Mutations in a minibinder against a CHAD domain-containing protein

The target is a CHAD domain-containing protein from Salinibacter ruber, or possibly one domain of it: MDILRKANDRFDNHSDPAVRGAWRDVRDRVKGLRSAVKASHHSERAPRETVQLKKRRALKRLKRLREKASSRLYRTTLDDLEEEIRDTPVRV

The starting binder has 92 residues: SFTREEQEKGRKFIFSVLEKVVDLSDDIEDDPSLAKEKKKEIESILKSNAKEIKKYLKEDPDFKRAVKAQIREIFKNVMTKKEIDKLVSLFD

Predicted structure:
């Protein structure tokens, strides 16, 4: 199952608006990261550095989401999301 | 024209500068009351490095275009189009 879909099911309708907002920030940055990976296959200059920058931005928002959604109930979902972000490869 | 090593050094340098201004942009998103202070700092960082950055961009128009696109993306949620255009023009 796509980790973005799994996380969206957990957080996009969460009762706490701070959690919803923090999740939507993470979602947007992961989508931006995925787009940068796709673009790296089309001769974009500095594709490795671009992907690294977008990883940095996504992880920063994920840290914020972890702070807002600190329950052990979400730990596996958040860990899987972090793993996907950190393991995102540069493609050429 | 630059060697491959010099090109890589330039890419790393430019993206290290972008990391600093990304952090400041994220600070504004986290606390909009910091916008005036952080925008001044962003402009200062980009202006003080613009001459060195332009040395690497001058002979690589595709990379120049990519860096300008990154700057627009970094600030799209915290600056107006006019403010972003001013920053991008530093690298013309």
């Amino acid at each position: 199952m796509d980790i973005l879909r799994k996380a969206n099911d957990r957080f996009d309708n969460h009762s706490d608006p701070a959690v919803r907002g923090a999740w939507r920030d993470v979602r947007d940055r992961v989508k931006g990261l995925r787009s940068a990976v796709k673009a790296s296959h089309h001769s974009e200059r500095a594709p490795r550095e671009t992907v690294q920058l977008k990883k940095r931005r996504a992880l920063k928002r994920l840290k914020r989401l972890r702070e807002k959604a600190s329950s052990r109930l979400y730990r596996t979902t958040l860990d899987d999301l972090e793993e996907e972000i950190r393991d995102t490869p540069v493609r050429v | 024209s630059f060697t491959r090593e010099e090109q890589e050094k330039g890419r790393k340098f430019i993206f290290s500068v972008l990391e600093k201004v990304v952090d400041l942009s994220d600070d504004i998103e986290d606390d909009p009351s910091l916008a005036k202070e952080k925008k001044k700092e962003i402009e200062s960082i980009l202006k003080s490095n613009a001459k060195e950055i332009k040395k690497y961009l001058k002979e690589d128009p595709d990379f120049k275009r990519a860096v300008k696109a990154q700057i627009r993306e970094i600030f799209k949620n915290v600056m107006t189009k006019k403010e972003i255009d001013k920053l991008v023009s530093l690298f013309d």

The site is mostly helical and rich in positive charge. Binder helix 1 lays a row of acidic side chains along target R29, R56, R57, K60, R61 and R64, and also meets a patch around target A46, E49 and L53. Binder helix 3 and the loop before it meet target R45, while binder E73 pairs with target K54. All structures and binding outcomes here are predictions, with no experimental measurements behind them.

Each variant is made from, and compared with, the parent sequence, meaning the best design so far.

1. If D23->R goes into the binder, is the complex more or less stable? Much less stable, by prediction. In helix 1, D23 forms salt bridges with target R56 and K60. Arginine brings positive charge to both, probably repelling them, and the variant has no reliable placement on the target.

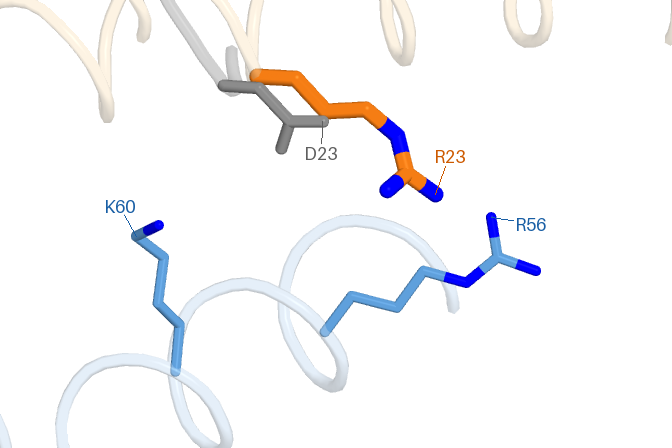
D23->R beside target R56 and K60, with the old side chain gray, the new one orange and target residues blue. Throughout, dashed lines are the polar contacts of just the one model drawn; a bond that most other predictions lack is treated as absent in the text.

2. Does the F15->P variant bind more or less avidly than the parent sequence? Far less avidly, in the model. The helix 1 ring rests against target A46 and E49. Proline removes that surface and may distort the helix, and no dependable complex emerges.

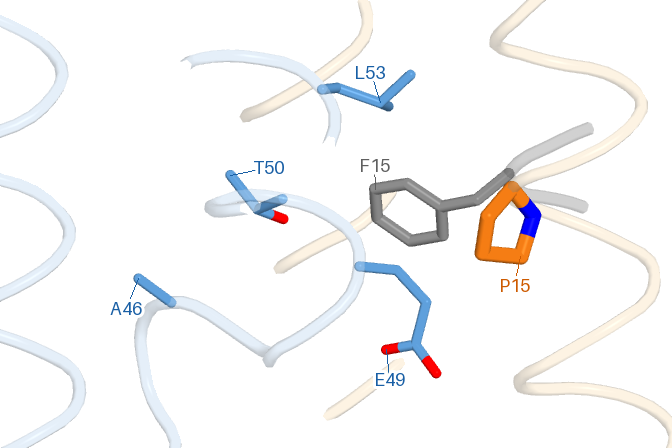
F15->P with target A46, E49, T50 and L53.

3. Does D23->E improve complementarity at the interface? No, predicted binding worsens, and the binder's placement becomes uncertain. Glutamate keeps the charge that pairs with target R56 and K60 but adds a methylene, which suggests that these salt bridges depend on reach too.

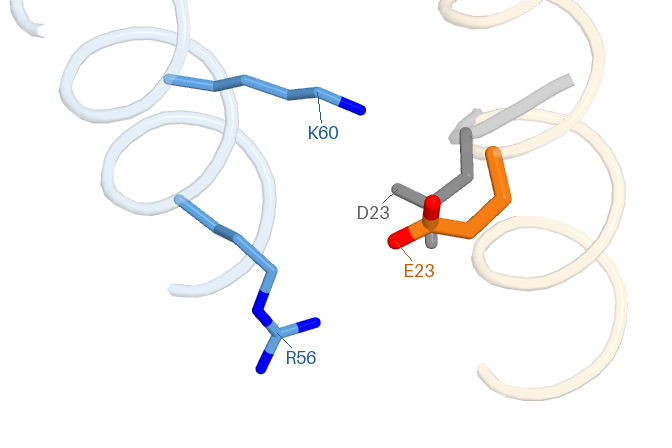
D23->E with target R56 and K60.

4. What is the binding outcome of F15->V? A large predicted reduction, with no well-defined complex. Valine is hydrophobic, but probably too small to cover target A46 and E49 as the ring does, and its branching suits a helix less well.

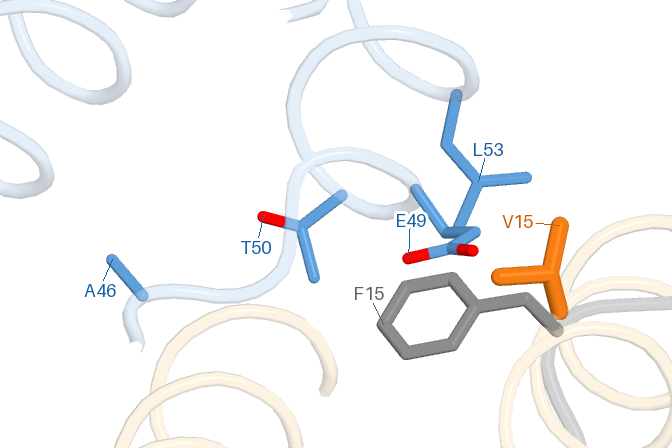
F15->V near target A46, E49, T50 and L53.

5. Suppose we can afford only variants that improve binding: does D26->W qualify? It does not; computed binding falls sharply. In helix 1, D26 bridges to target R29 and R57 and lies against target K60. A bulky, neutral indole cannot replace those charge pairs, which may be why the binder finds no clear position.

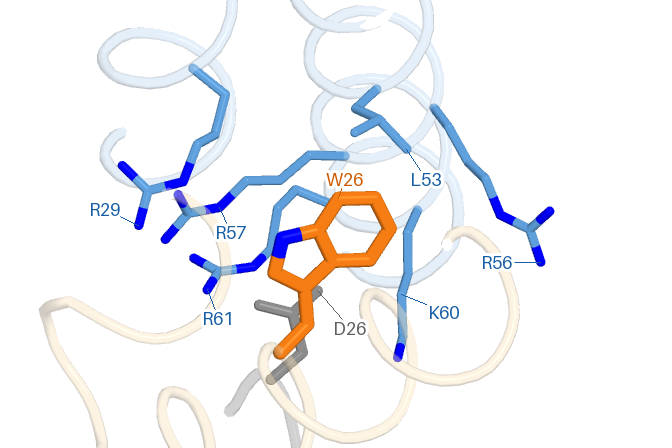
D26->W among target R29, R57, K60 and their neighbors.

6. Does D26->E strengthen binding? No, binding is expected to weaken, and the bound arrangement is in doubt. The charge survives, so the likely difficulty is a longer side chain that places it less well against target R29 and R57.

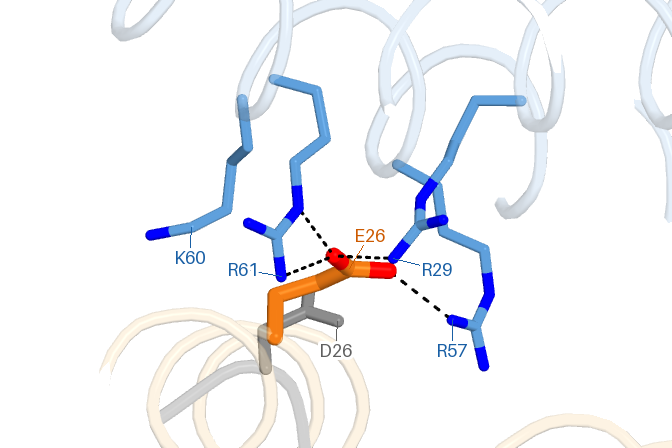
D26->E with target R29, R57, K60 and R61.

7. With V22->K in the binder, is the complex more or less stable? Far less stable in the prediction, which offers no trustworthy arrangement. Valine on helix 1 nestles against target L53 and R57. Lysine would put a long, positive side chain beside a leucine and an arginine, plausibly suiting neither.

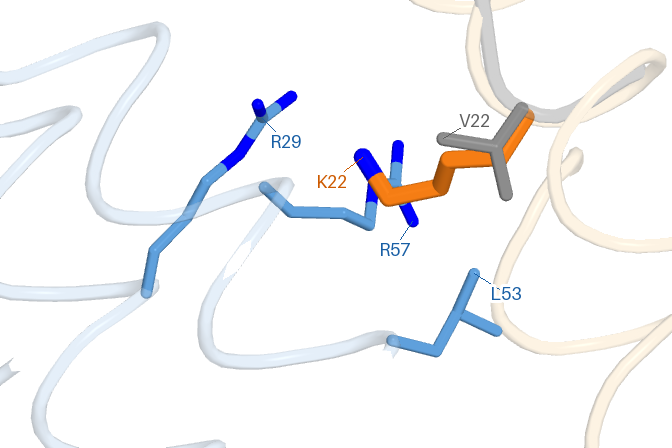
V22->K laid onto the parent's pose, with target R29, L53 and R57.

8. Would you expect D27->F to bind more or less avidly than the parent sequence? Much less avidly, as computed, and without a settled position. D27 in helix 1 only grazes target K60, so its contacts do not explain so large a loss. Negative charge near this basic surface may help even at a distance.

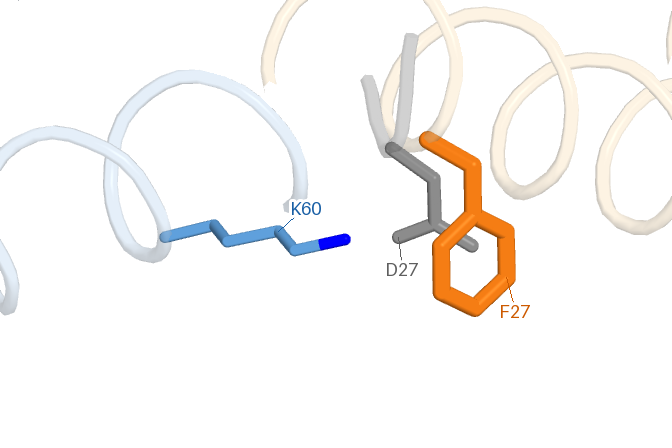
D27->F beside target K60.

9. Does D23->V make the two surfaces a better match? No, modelled binding worsens greatly, and the docking is uncertain. Valine cannot form aspartate's salt bridges with target R56 and K60, so merely removing the charge appears costly.

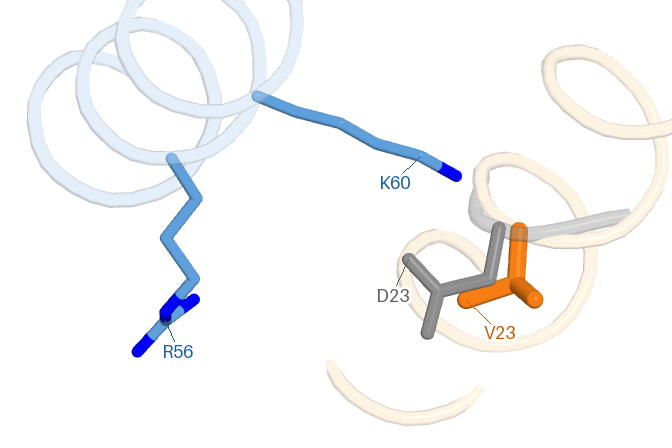
D23->V with target R56 and K60.

10. What does E19->D do to binding? It reduces predicted binding and leaves the interface unresolved. Glutamate in helix 1 both lies along target R56 and pairs with its charge. Aspartate is presumably too short to do both well.

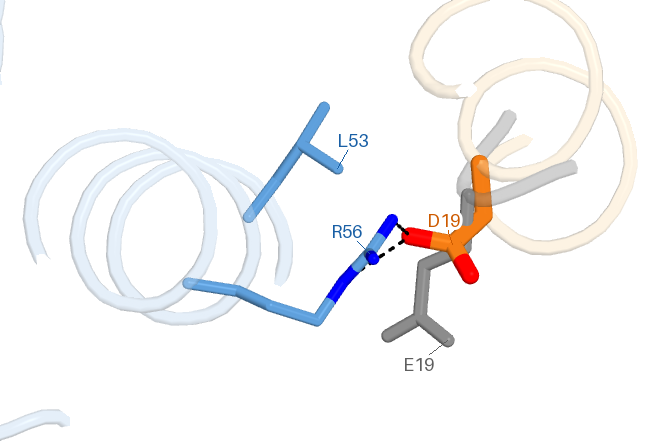
E19->D with target L53 and R56.

11. If our budget covers only improvements, does D62->S qualify? It does not; predicted binding is flat, and the parent sequence stays. Aspartate in helix 3 leans on target R45, whereas serine just brushes it, suggesting that this contact contributes little.

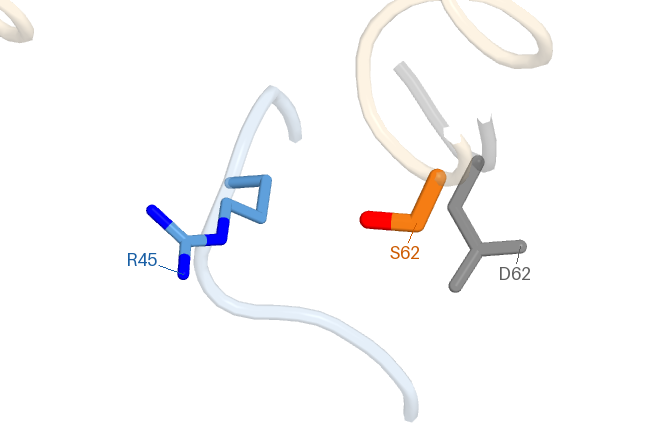
D62->S beside target R45.

12. Does D23->H strengthen the binder's hold? No, the computed hold is far weaker, with no credible docking. Histidine is bulkier than aspartate and mostly neutral, so it is probably a poor substitute in the salt bridges to target R56 and K60.

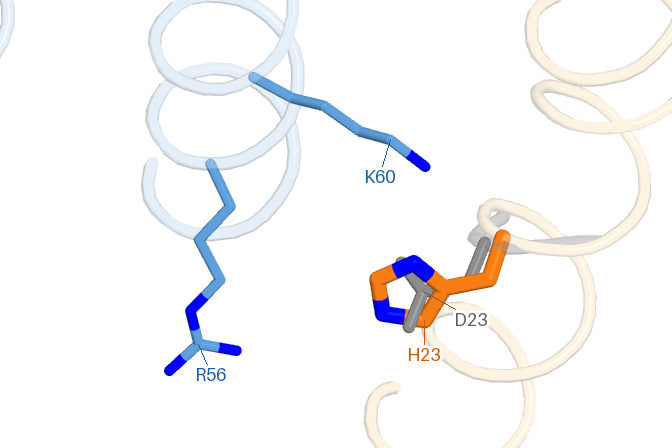
D23->H with target R56 and K60.

13. If we introduce F63->D, is the complex more or less stable? Less stable, by prediction, and its geometry is unclear. The helix 3 ring sits against target R45 and A46. Aspartate could in principle pair with that arginine, but the ring's broad surface seems to be worth more.

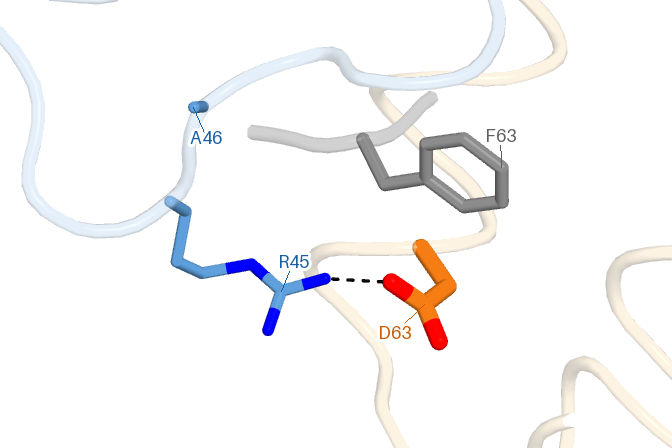
F63->D with target R45 and A46.

14. Can you tell whether R11->F binds more or less avidly than the parent sequence? More avidly, in the model, and it becomes the new parent. Arginine in helix 1 touches target A46 and E49, forming a salt bridge with the latter. Phenylalanine keeps both contacts without the bridge, and binder E29 also loses its bridge to target R57. Nonpolar coverage of this patch apparently outweighs those losses.

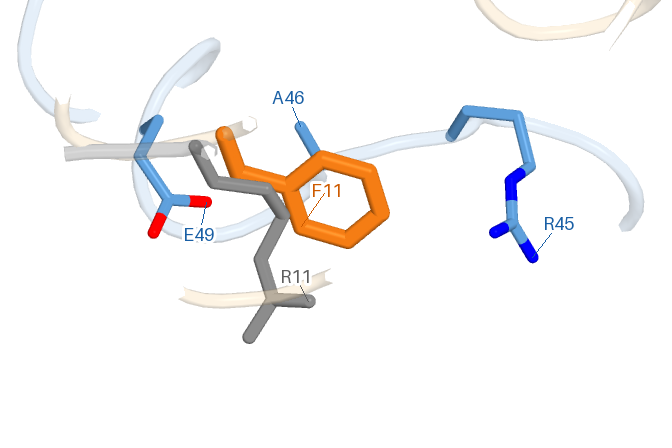
R11->F with target R45, A46 and E49.

15. Does Q70->N improve complementarity with the target? No, predicted binding becomes much worse. Both glutamine and the shorter asparagine, in helix 3, make only glancing contact with target T50, L53 and K54. The contacts leave this result unexplained.

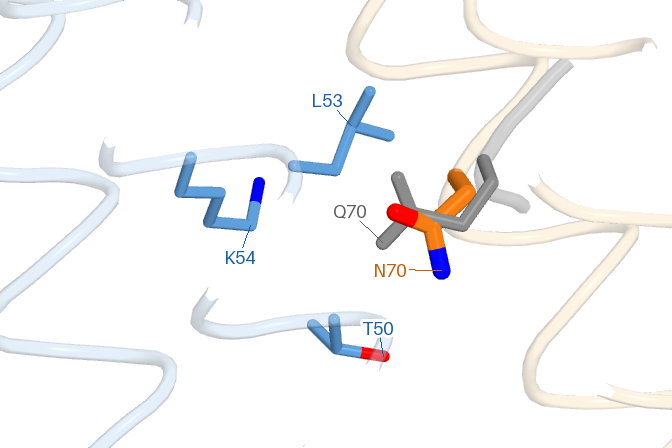
Q70->N with target T50, L53 and K54.

16. What is the outcome for binding of E29->L? A large predicted improvement, so L29 joins F11 in the parent sequence. Glutamate in helix 1 bridges to target R29 and R61, while leucine only skims target D25 and R61. Binder D26 also loses bridges it has in the preceding parent, to target K60 and R61. These contacts hardly explain the gain, though leucine favors helices and might relieve repulsion from target D25.

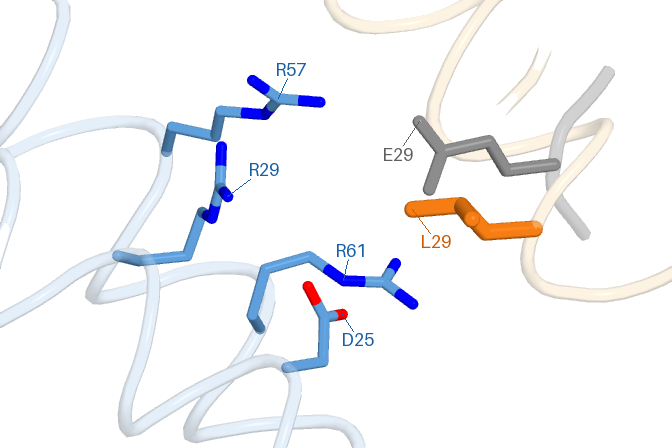
E29->L with target D25, R29, R57 and R61.

17. With funds only for tighter binders, does D26->Q make the cut? It does not; expected binding drops steeply, with no secure placement. In this parent, D26 pairs with target R57 and rests against target R61. Glutamine can form hydrogen bonds, but they apparently cannot stand in for a compact negative charge.

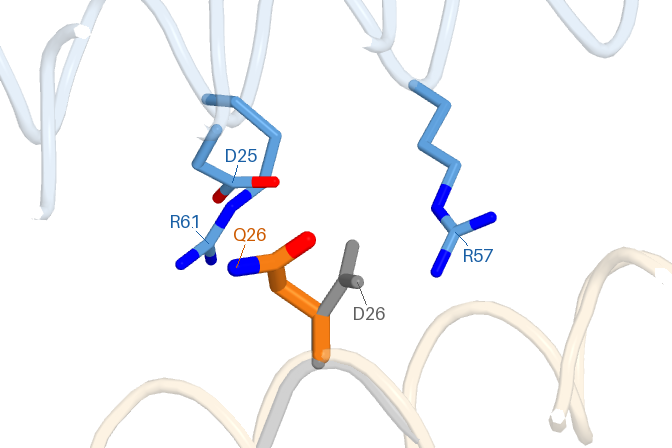
D26->Q laid onto the parent's pose, with target D25, R57 and R61.

18. Does V22->A strengthen binding? Yes, it strengthens predicted binding and is carried forward. Valine contacts target L53 and R57; alanine keeps only the latter, and binder L29 now settles against target R61. A smaller, helix-favoring residue may let helix 1 seat better.

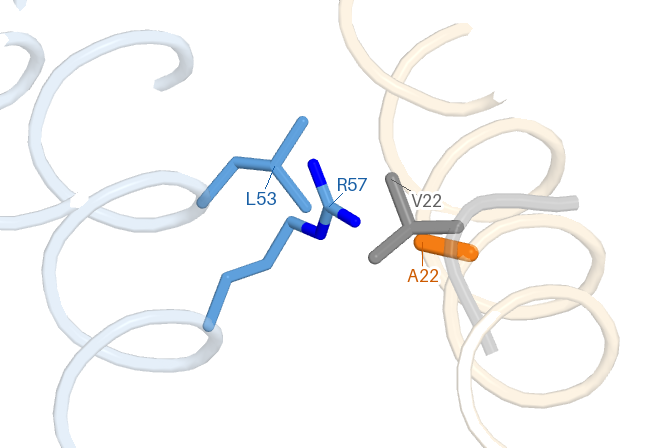
V22->A with target L53 and R57.

19. If D26->K goes in, is the complex more or less stable? Much less stable, as modelled, with no convincing bound position. Aspartate here bridges to target R29 and R57, and lysine probably turns that attraction into repulsion.

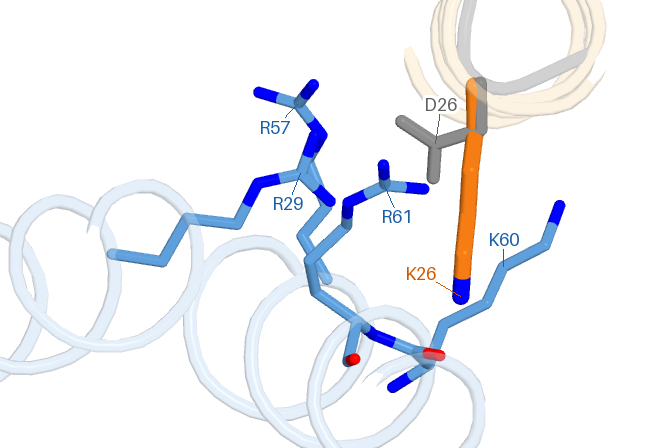
D26->K laid onto the parent's pose, with target R29, R57, K60 and R61.

The best design carries R11->F, V22->A and E29->L, has a confidently modelled interface, and is predicted to bind far better than the start: SFTREEQEKGFKFIFSVLEKVADLSDDILDDPSLAKEKKKEIESILKSNAKEIKKYLKEDPDFKRAVKAQIREIFKNVMTKKEIDKLVSLFD

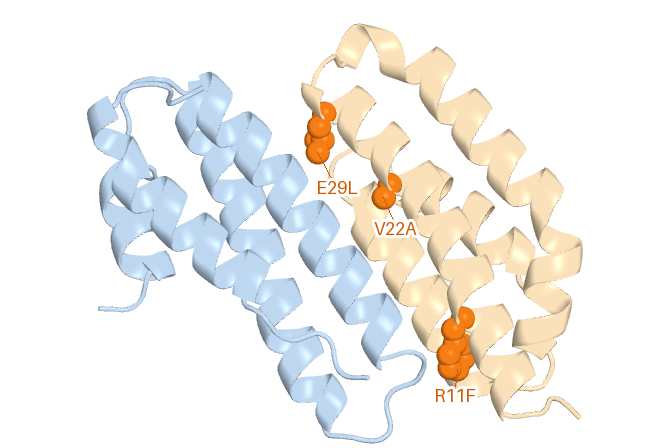
The whole final complex, with the target pale blue, the binder pale orange and side chains that differ from the start as orange spheres.

So what does this target want from a binder? The predictions favor an acidic helix 1 with side chains of particular lengths: glutamate at 19 for target R56, aspartate at 23 for target R56 and K60, and aspartate at 26 for target R29 and R57. Binder D30, D60 and E73 add salt bridges, though no variant tests them. Alongside the charges, the predictions favor phenylalanine at binder positions 11 and 15 over target A46 and E49, phenylalanine at 63 against target R45, a small alanine at 22 against target R57, and leucine at 29 against target R61.

Binder D27 and Q70 seem worth keeping despite their light contacts, while position 62 tolerates serine. The predictions disfavor lysine at binder position 22, loss of the ring at 15 or 63, and swapping one acid for the other at 19, 23 or 26. At 23 and 26, removing or reversing the charge costs more still.